A glutamate on a helix of a bacterial NIPSNAP domain-containing protein stands out in this site: the starting antibody Fv meets it with both a salt bridge and backbone hydrogen bonds.

Target: MDLSAIVQDIHRLNHQLELFERKYGVMSYTFYESYISGEEPGNDAWVLDFEKWAGLYEVWRDRQQAYEDAVQHIREEQPSLSKVIQAVAA

Starting Fv: VH: QVQLVQSGPEVKKPGASVKVSCKASGYTFTTSYISWVRQAPGQGLEWLGWINTYNGVTNYAQKFQGRVTMTTDTSTSTASMELRSLRSDDTAVYYCARGKYVVSLSDDGYVSSIFDPWGQGTLVTVSS VL: DIQMTQSPVSLSASVGDRVTITCRASQSIGKNLNWYQQKPGRAPKLLIYYASNLVTGGPSRFSGRGSETEFSLTISSLQPEDFATYYCQQRLLLKYTFGQGTKLEIK

Nothing here is measured; all structures and outcomes are computed. Antibody residues are marked HC (heavy chain) or LC (light chain), unmarked residues are the target's, and numbering is sequential along each chain.

That glutamate, Glu51, faces CDR-L3, while CDR-H3 covers Gly55, Val59 and Leu13. Each variant is made from and compared with the template, the best design so far.

Q: In CDR-H3, HC Tyr101 rests on Gly55, Glu58 and Val59. What does HC Tyr101→Ser do?

A: It ranks about the same, so the template stays. Serine loses Val59 but hydrogen-bonds to Glu58, perhaps an even trade.

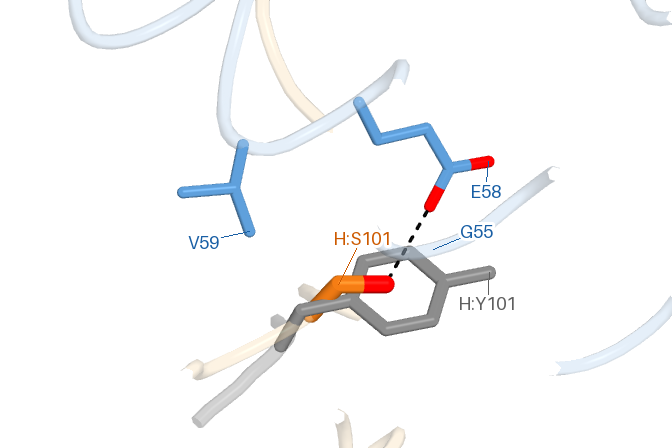
HC Tyr101→Ser beside Gly55, Glu58 and Val59, with the old side chain gray, the new orange and the target blue. Throughout, dashed lines are the polar contacts of just the one model drawn; the discussion ignores those that don't recur across predictions.

Q: HC Leu105 touches Asp9, Arg12 and Leu13; HC Val111 covers Gly55 and Leu56; LC Leu94 meets Tyr35, Ile36 and Glu51. How does HC Leu105→Met/HC Val111→Asp/LC Leu94→Val fare?

A: It ranks far worse, with no reliable pose. Burying aspartate against a nonpolar patch may be costly, but the mutations cannot be separated.

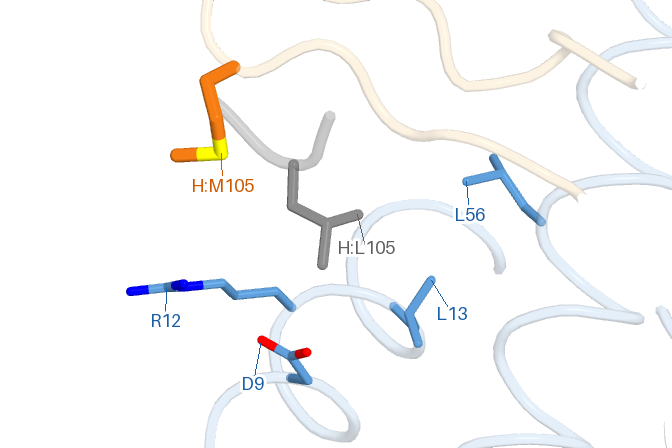
HC Leu105→Met, overlaid on the template's pose, near Asp9, Arg12 and Leu13.

Q: In CDR-L3, LC Leu93 lies against Pro41 and Val47, its backbone bonded to Glu51. What about LC Leu93→Ala?

A: Predicted affinity falls. Alanine only grazes Tyr35 and Glu51, suggesting that leucine's bulk seats the loop for its hydrogen bond.

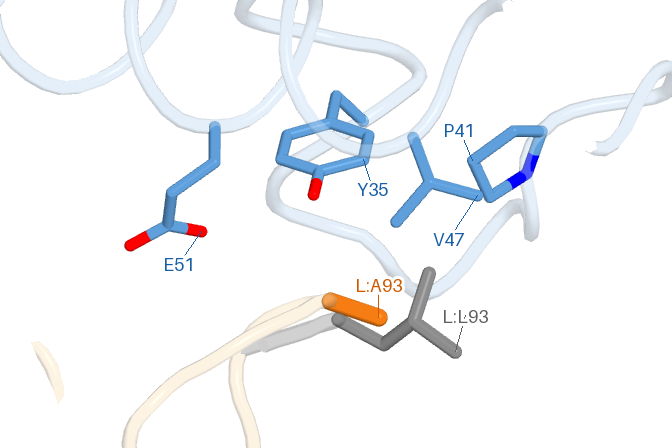
LC Leu93→Ala with Tyr35, Pro41, Val47 and Glu51.

Q: HC Tyr101→Leu/LC Leu93→Phe/LC Leu94→Asp replaces the tyrosine over Gly55 and both leucines bonded to Glu51. What follows?

A: The variant is heavily disfavored by the calculation and cannot be placed with confidence. Aspartate near Ile36 and acidic Glu51 is one plausible cause.

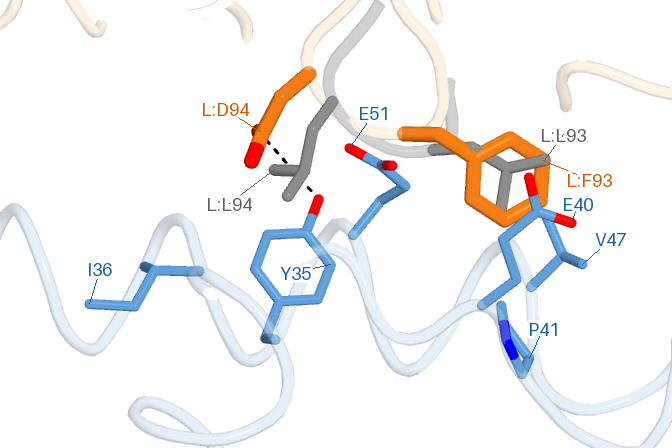
LC Leu93→Phe/LC Leu94→Asp near Tyr35, Ile36, Pro41 and Glu51.

Q: HC Tyr33 in CDR-H1 skims Glu58, HC Asn52 in CDR-H2 brushes Tyr32 and Arg61, and HC Leu105 lies by Leu13. How does HC Tyr33→Phe/Asn52→Asp/Leu105→Phe compare?

A: It outperforms in silico and becomes the template. The aspartate hydrogen-bonds to Tyr32 and forms a salt bridge with Arg61, which may outweigh repulsion from nearby Glu58. HC Phe105 rests on Arg12 and Leu13, and HC Phe33 makes no lasting contact. No single mutation can take the credit.

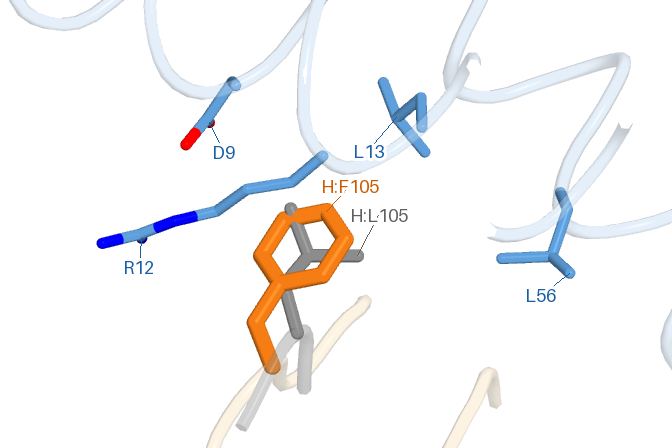
HC Leu105→Phe beside Asp9, Arg12 and Leu13.

Q: HC Thr28 in CDR-H1 grazes Gln65 and Asp69, while the CDR-H3 rings cover the Val59 and Leu13 patches. What does HC Thr28→His/Tyr101→Phe/Phe105→Tyr bring?

A: Predicted binding is weaker. Histidine meets Gln65, phenylalanine keeps the old packing, and tyrosine adds a hydrogen bond to Asp9, so the contacts leave the loss unexplained.

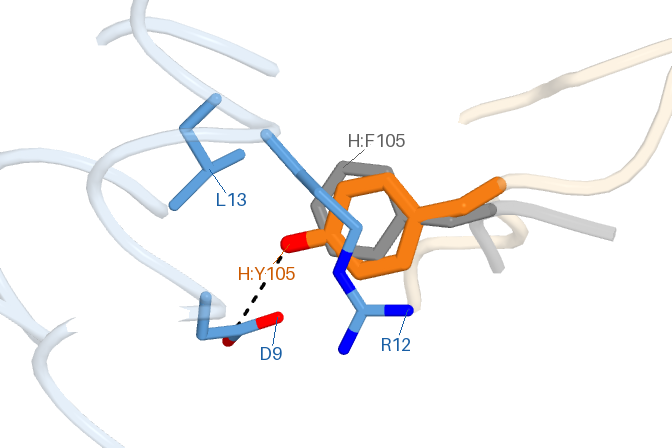
HC Phe105→Tyr with Asp9, Arg12 and Leu13.

Q: HC Asn55 in CDR-H2 skims Arg61, HC Tyr101 leans on Glu58, and LC Asn32 in CDR-L1 brushes Leu48. What about HC Asn55→Val/HC Tyr101→Lys/LC Asn32→Arg?

A: It ranks worse. Valine stays peripheral, lysine pairs with Glu58, and arginine bonds to the Leu48 backbone. Stripping water from the new charges may cost more than these contacts repay.

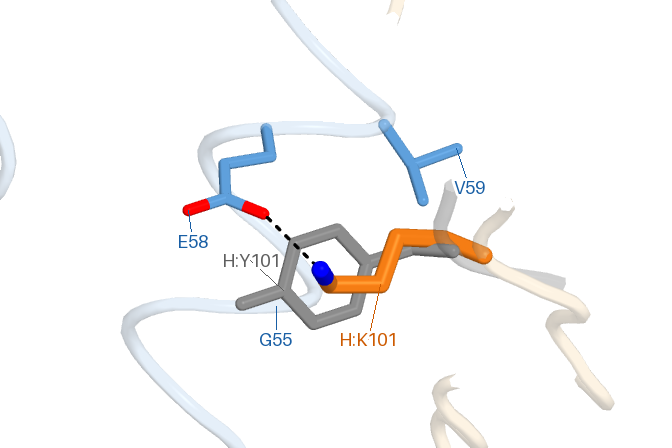
HC Tyr101→Lys near Gly55, Glu58 and Val59.

Q: HC Thr28→Ser trims a residue in light contact with Gln65 and Asp69. What happens?

A: Predicted affinity holds about level, and the template is kept. Serine has no steady partner, but there was probably little to lose.

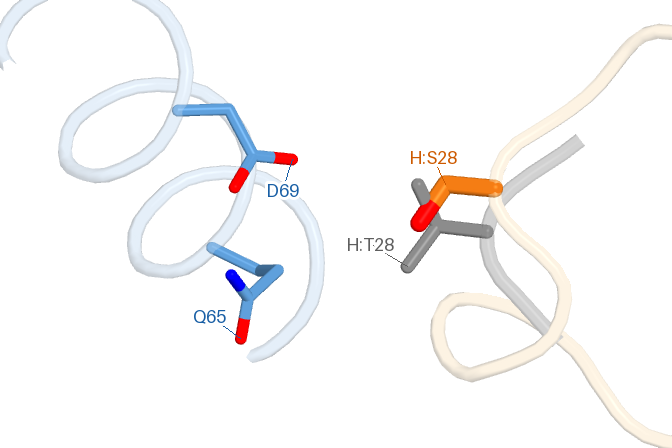
HC Thr28→Ser beside Gln65 and Asp69.

Q: HC Thr31 in CDR-H1 touches Gln65, HC Asp52 pairs with Arg61, and HC Gly109 in CDR-H3 grazes Lys52. How does HC Thr31→Ser/Asp52→Asn/Gly109→Ile fare?

A: It roughly ties and is set aside. Serine brushes Asp62, asparagine bonds to Tyr32 and Glu58, and isoleucine reaches Gln16 with a backbone bond to Lys52. These gains may offset the lost salt bridge.

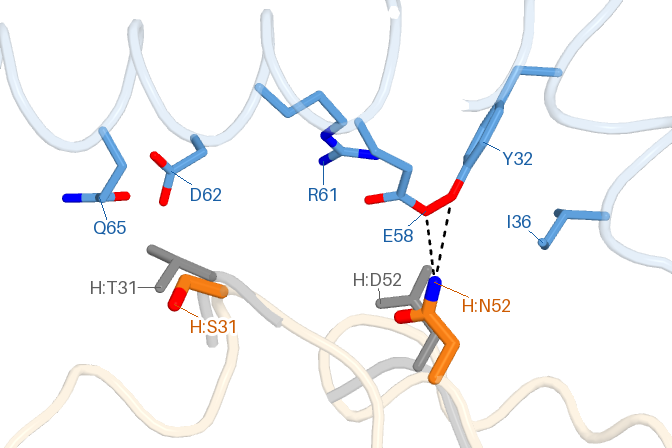
HC Asp52→Asn/Thr31→Ser with Tyr32, Glu58, Arg61, Asp62 and Gln65.

Q: HC Tyr101 still covers Gly55, Glu58 and Val59. What does HC Tyr101→Ser do on the present template?

A: Predicted affinity rises, and this becomes the template. Serine again bonds to Glu58, but now HC Phe33 and HC Asp52 settle against Ile36, and the aspartate no longer crowds Glu58. The same mutation was neutral earlier, so its value likely depends on these neighbors.

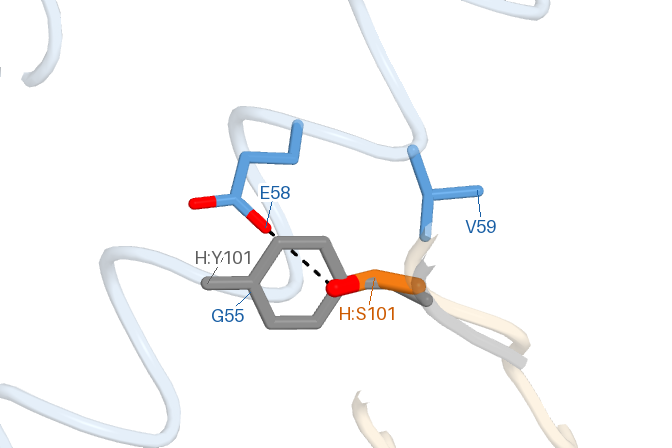
HC Tyr101→Ser near Gly55, Glu58 and Val59.

Q: HC Val57 in CDR-H2 contacts Ile36, HC Ser101 bonds to Glu58, and HC Phe105 now spans Asp9, Arg12 and Leu13. What follows HC Val57→Trp/Ser101→Leu/Phe105→Met?

A: The variant underperforms badly in silico, and no dependable pose emerges. Tryptophan and leucine may overfill their spaces, though no contacts confirm it.

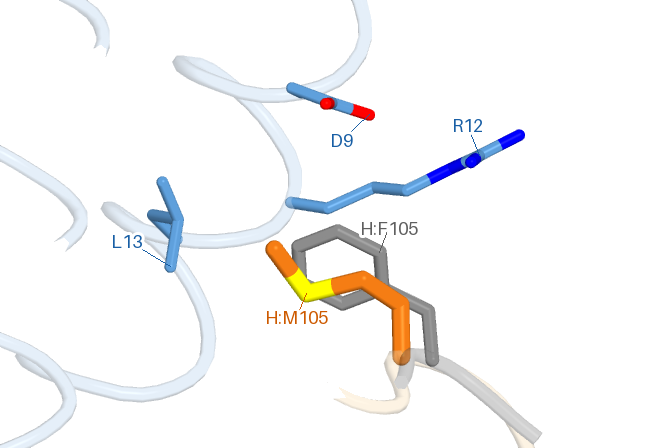
HC Phe105→Met beside Asp9, Arg12 and Leu13.

Q: HC Phe105 covers Leu13, LC Leu92 touches Val47 and Glu51, and LC Leu94 bonds to Glu51. How does HC Phe105→Tyr/LC Leu92→Pro/LC Leu94→Phe compare?

A: Predicted binding is far weaker. Both new rings preserve the packing, but proline loses Val47 and LC Phe94 lacks the backbone bond to Glu51. Proline may distort the loop that holds the glutamate.

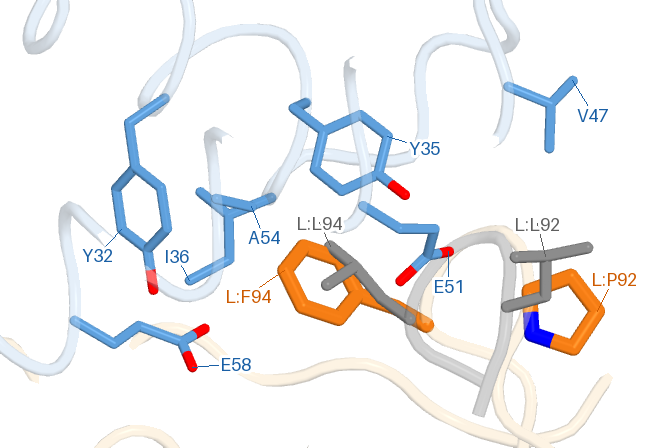
LC Leu94→Phe/LC Leu92→Pro with Tyr35, Ile36, Val47 and Glu51.

Q: HC Thr31 rests on Gln65, HC Gly109 skims Lys52, and neighboring HC Tyr110 has no stable contact. What about HC Thr31→Ser/Gly109→Pro/Tyr110→Trp?

A: It is favored by the calculation and becomes the template. Serine adds a hydrogen bond to Asp62, proline meets Gln16 with a backbone bond to Lys52, and tryptophan just brushes Lys52. Proline may also stiffen CDR-H3, though its share is not isolated.

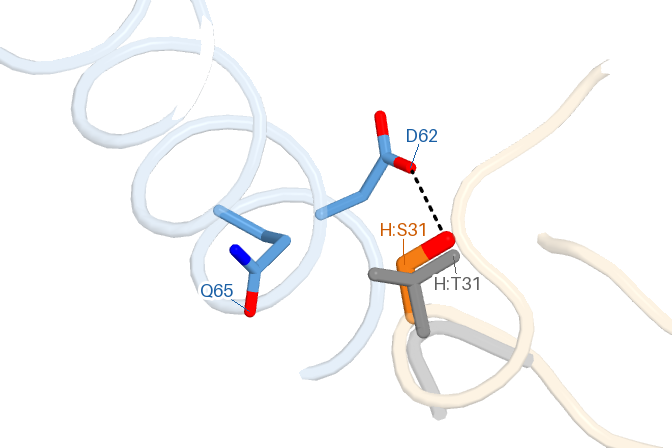
HC Thr31→Ser beside Asp62 and Gln65.

Q: HC Thr28 now bonds to Asp69, HC Phe33 touches Ile36 and Glu58, and HC Val111 covers Lys52, Gly55 and Leu56. What does HC Thr28→Leu/Phe33→Ile/Val111→Ile do?

A: It ranks worse. Despite new contacts with Gln65 nearby, the Asp69 bond, the ring's packing and valine's contact with Lys52 disappear, and any of these losses could matter.

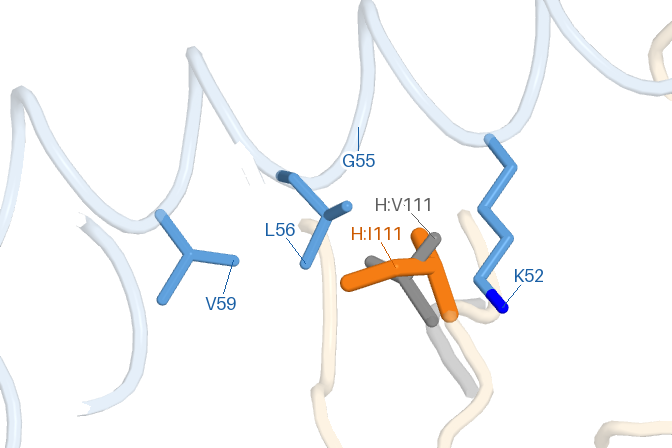
HC Val111→Ile near Lys52, Gly55 and Leu56.

Q: HC Thr30 in CDR-H1 grazes Gln65, HC Ser113 in CDR-H3 skims Glu58, and LC Leu92 lies on Val47 and Glu51. How does HC Thr30→His/HC Ser113→Asp/LC Leu92→Lys fare?

A: Predicted affinity falls. Histidine bonds to Gln65 and lysine keeps Val47, but aspartate sits close to Glu58 and LC Arg91 loses its salt bridge to Glu51. Disturbed charge pairing is the likely cost.

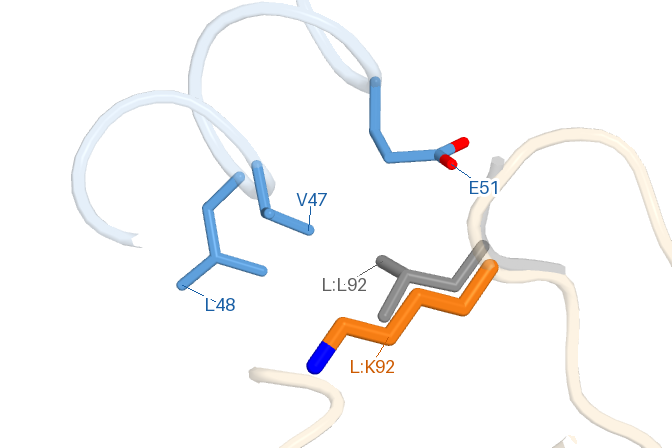
LC Leu92→Lys with Val47, Leu48 and Glu51.

Q: HC Ser31 bonds to Asp62, HC Phe33 touches Ile36, and HC Pro109 meets Gln16. What follows the reversion HC Ser31→Thr/Phe33→Tyr/Pro109→Gly?

A: It underperforms in silico. All those contacts vanish, suggesting that they help as a group.

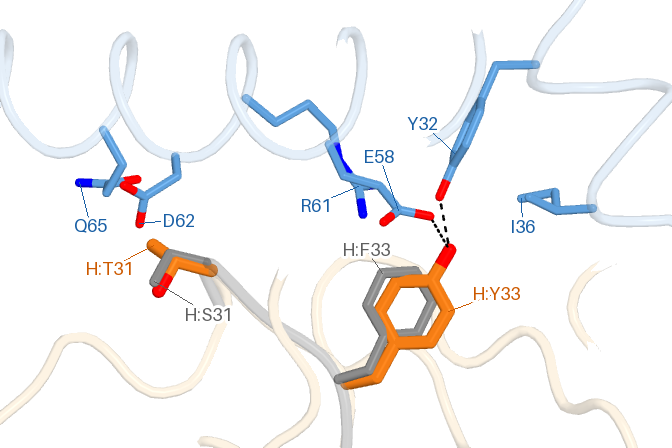
HC Phe33→Tyr/Ser31→Thr near Ile36, Glu58, Asp62 and Gln65.

The best design carries HC Thr31→Ser/Tyr33→Phe/Asn52→Asp/Tyr101→Ser/Leu105→Phe/Gly109→Pro/Tyr110→Trp. It ranks far better than the start and has a confidently predicted interface.

Final Fv: VH: QVQLVQSGPEVKKPGASVKVSCKASGYTFTSSFISWVRQAPGQGLEWLGWIDTYNGVTNYAQKFQGRVTMTTDTSTSTASMELRSLRSDDTAVYYCARGKSVVSFSDDPWVSSIFDPWGQGTLVTVSS VL: DIQMTQSPVSLSASVGDRVTITCRASQSIGKNLNWYQQKPGRAPKLLIYYASNLVTGGPSRFSGRGSETEFSLTISSLQPEDFATYYCQQRLLLKYTFGQGTKLEIK

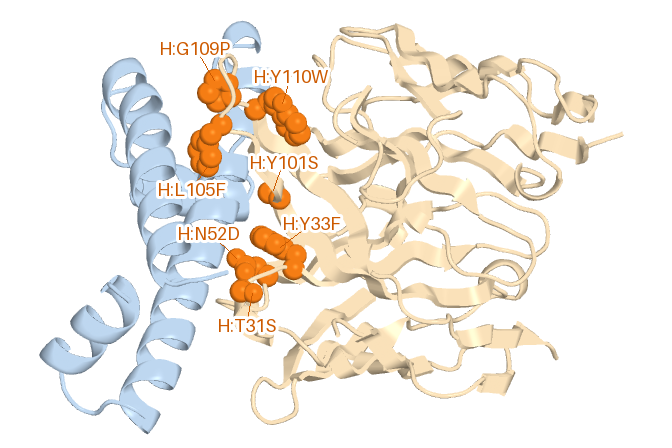
The final complex, target pale blue and antibody pale orange, with mutated side chains as orange spheres.

For this target, the predictions favor keeping CDR-L3 intact: LC Arg91 pairs with Glu51 and Glu58, while LC Leu92, LC Leu93 and LC Leu94 supply nonpolar packing, the latter two also bonding to Glu51 through the backbone. They favor hydrophobic side chains on Ile36 (HC Phe33, HC Trp50, HC Val57), around Gly55 and Val59 (HC Val111, HC Val103), and on Leu13 (HC Phe105).

Short polar residues suit the charged helix face: HC Ser101 at Glu58, HC Asp52 at Arg61 and HC Ser31 at Asp62, with HC Pro109 reaching across to Gln16. Only HC Ser101 is favored as a lone mutation, and only after its neighbors change. The predictions argue against shrinking LC Leu93 and, less directly, against proline in CDR-L3 or new acids facing nonpolar patches or Glu58 without a positive partner.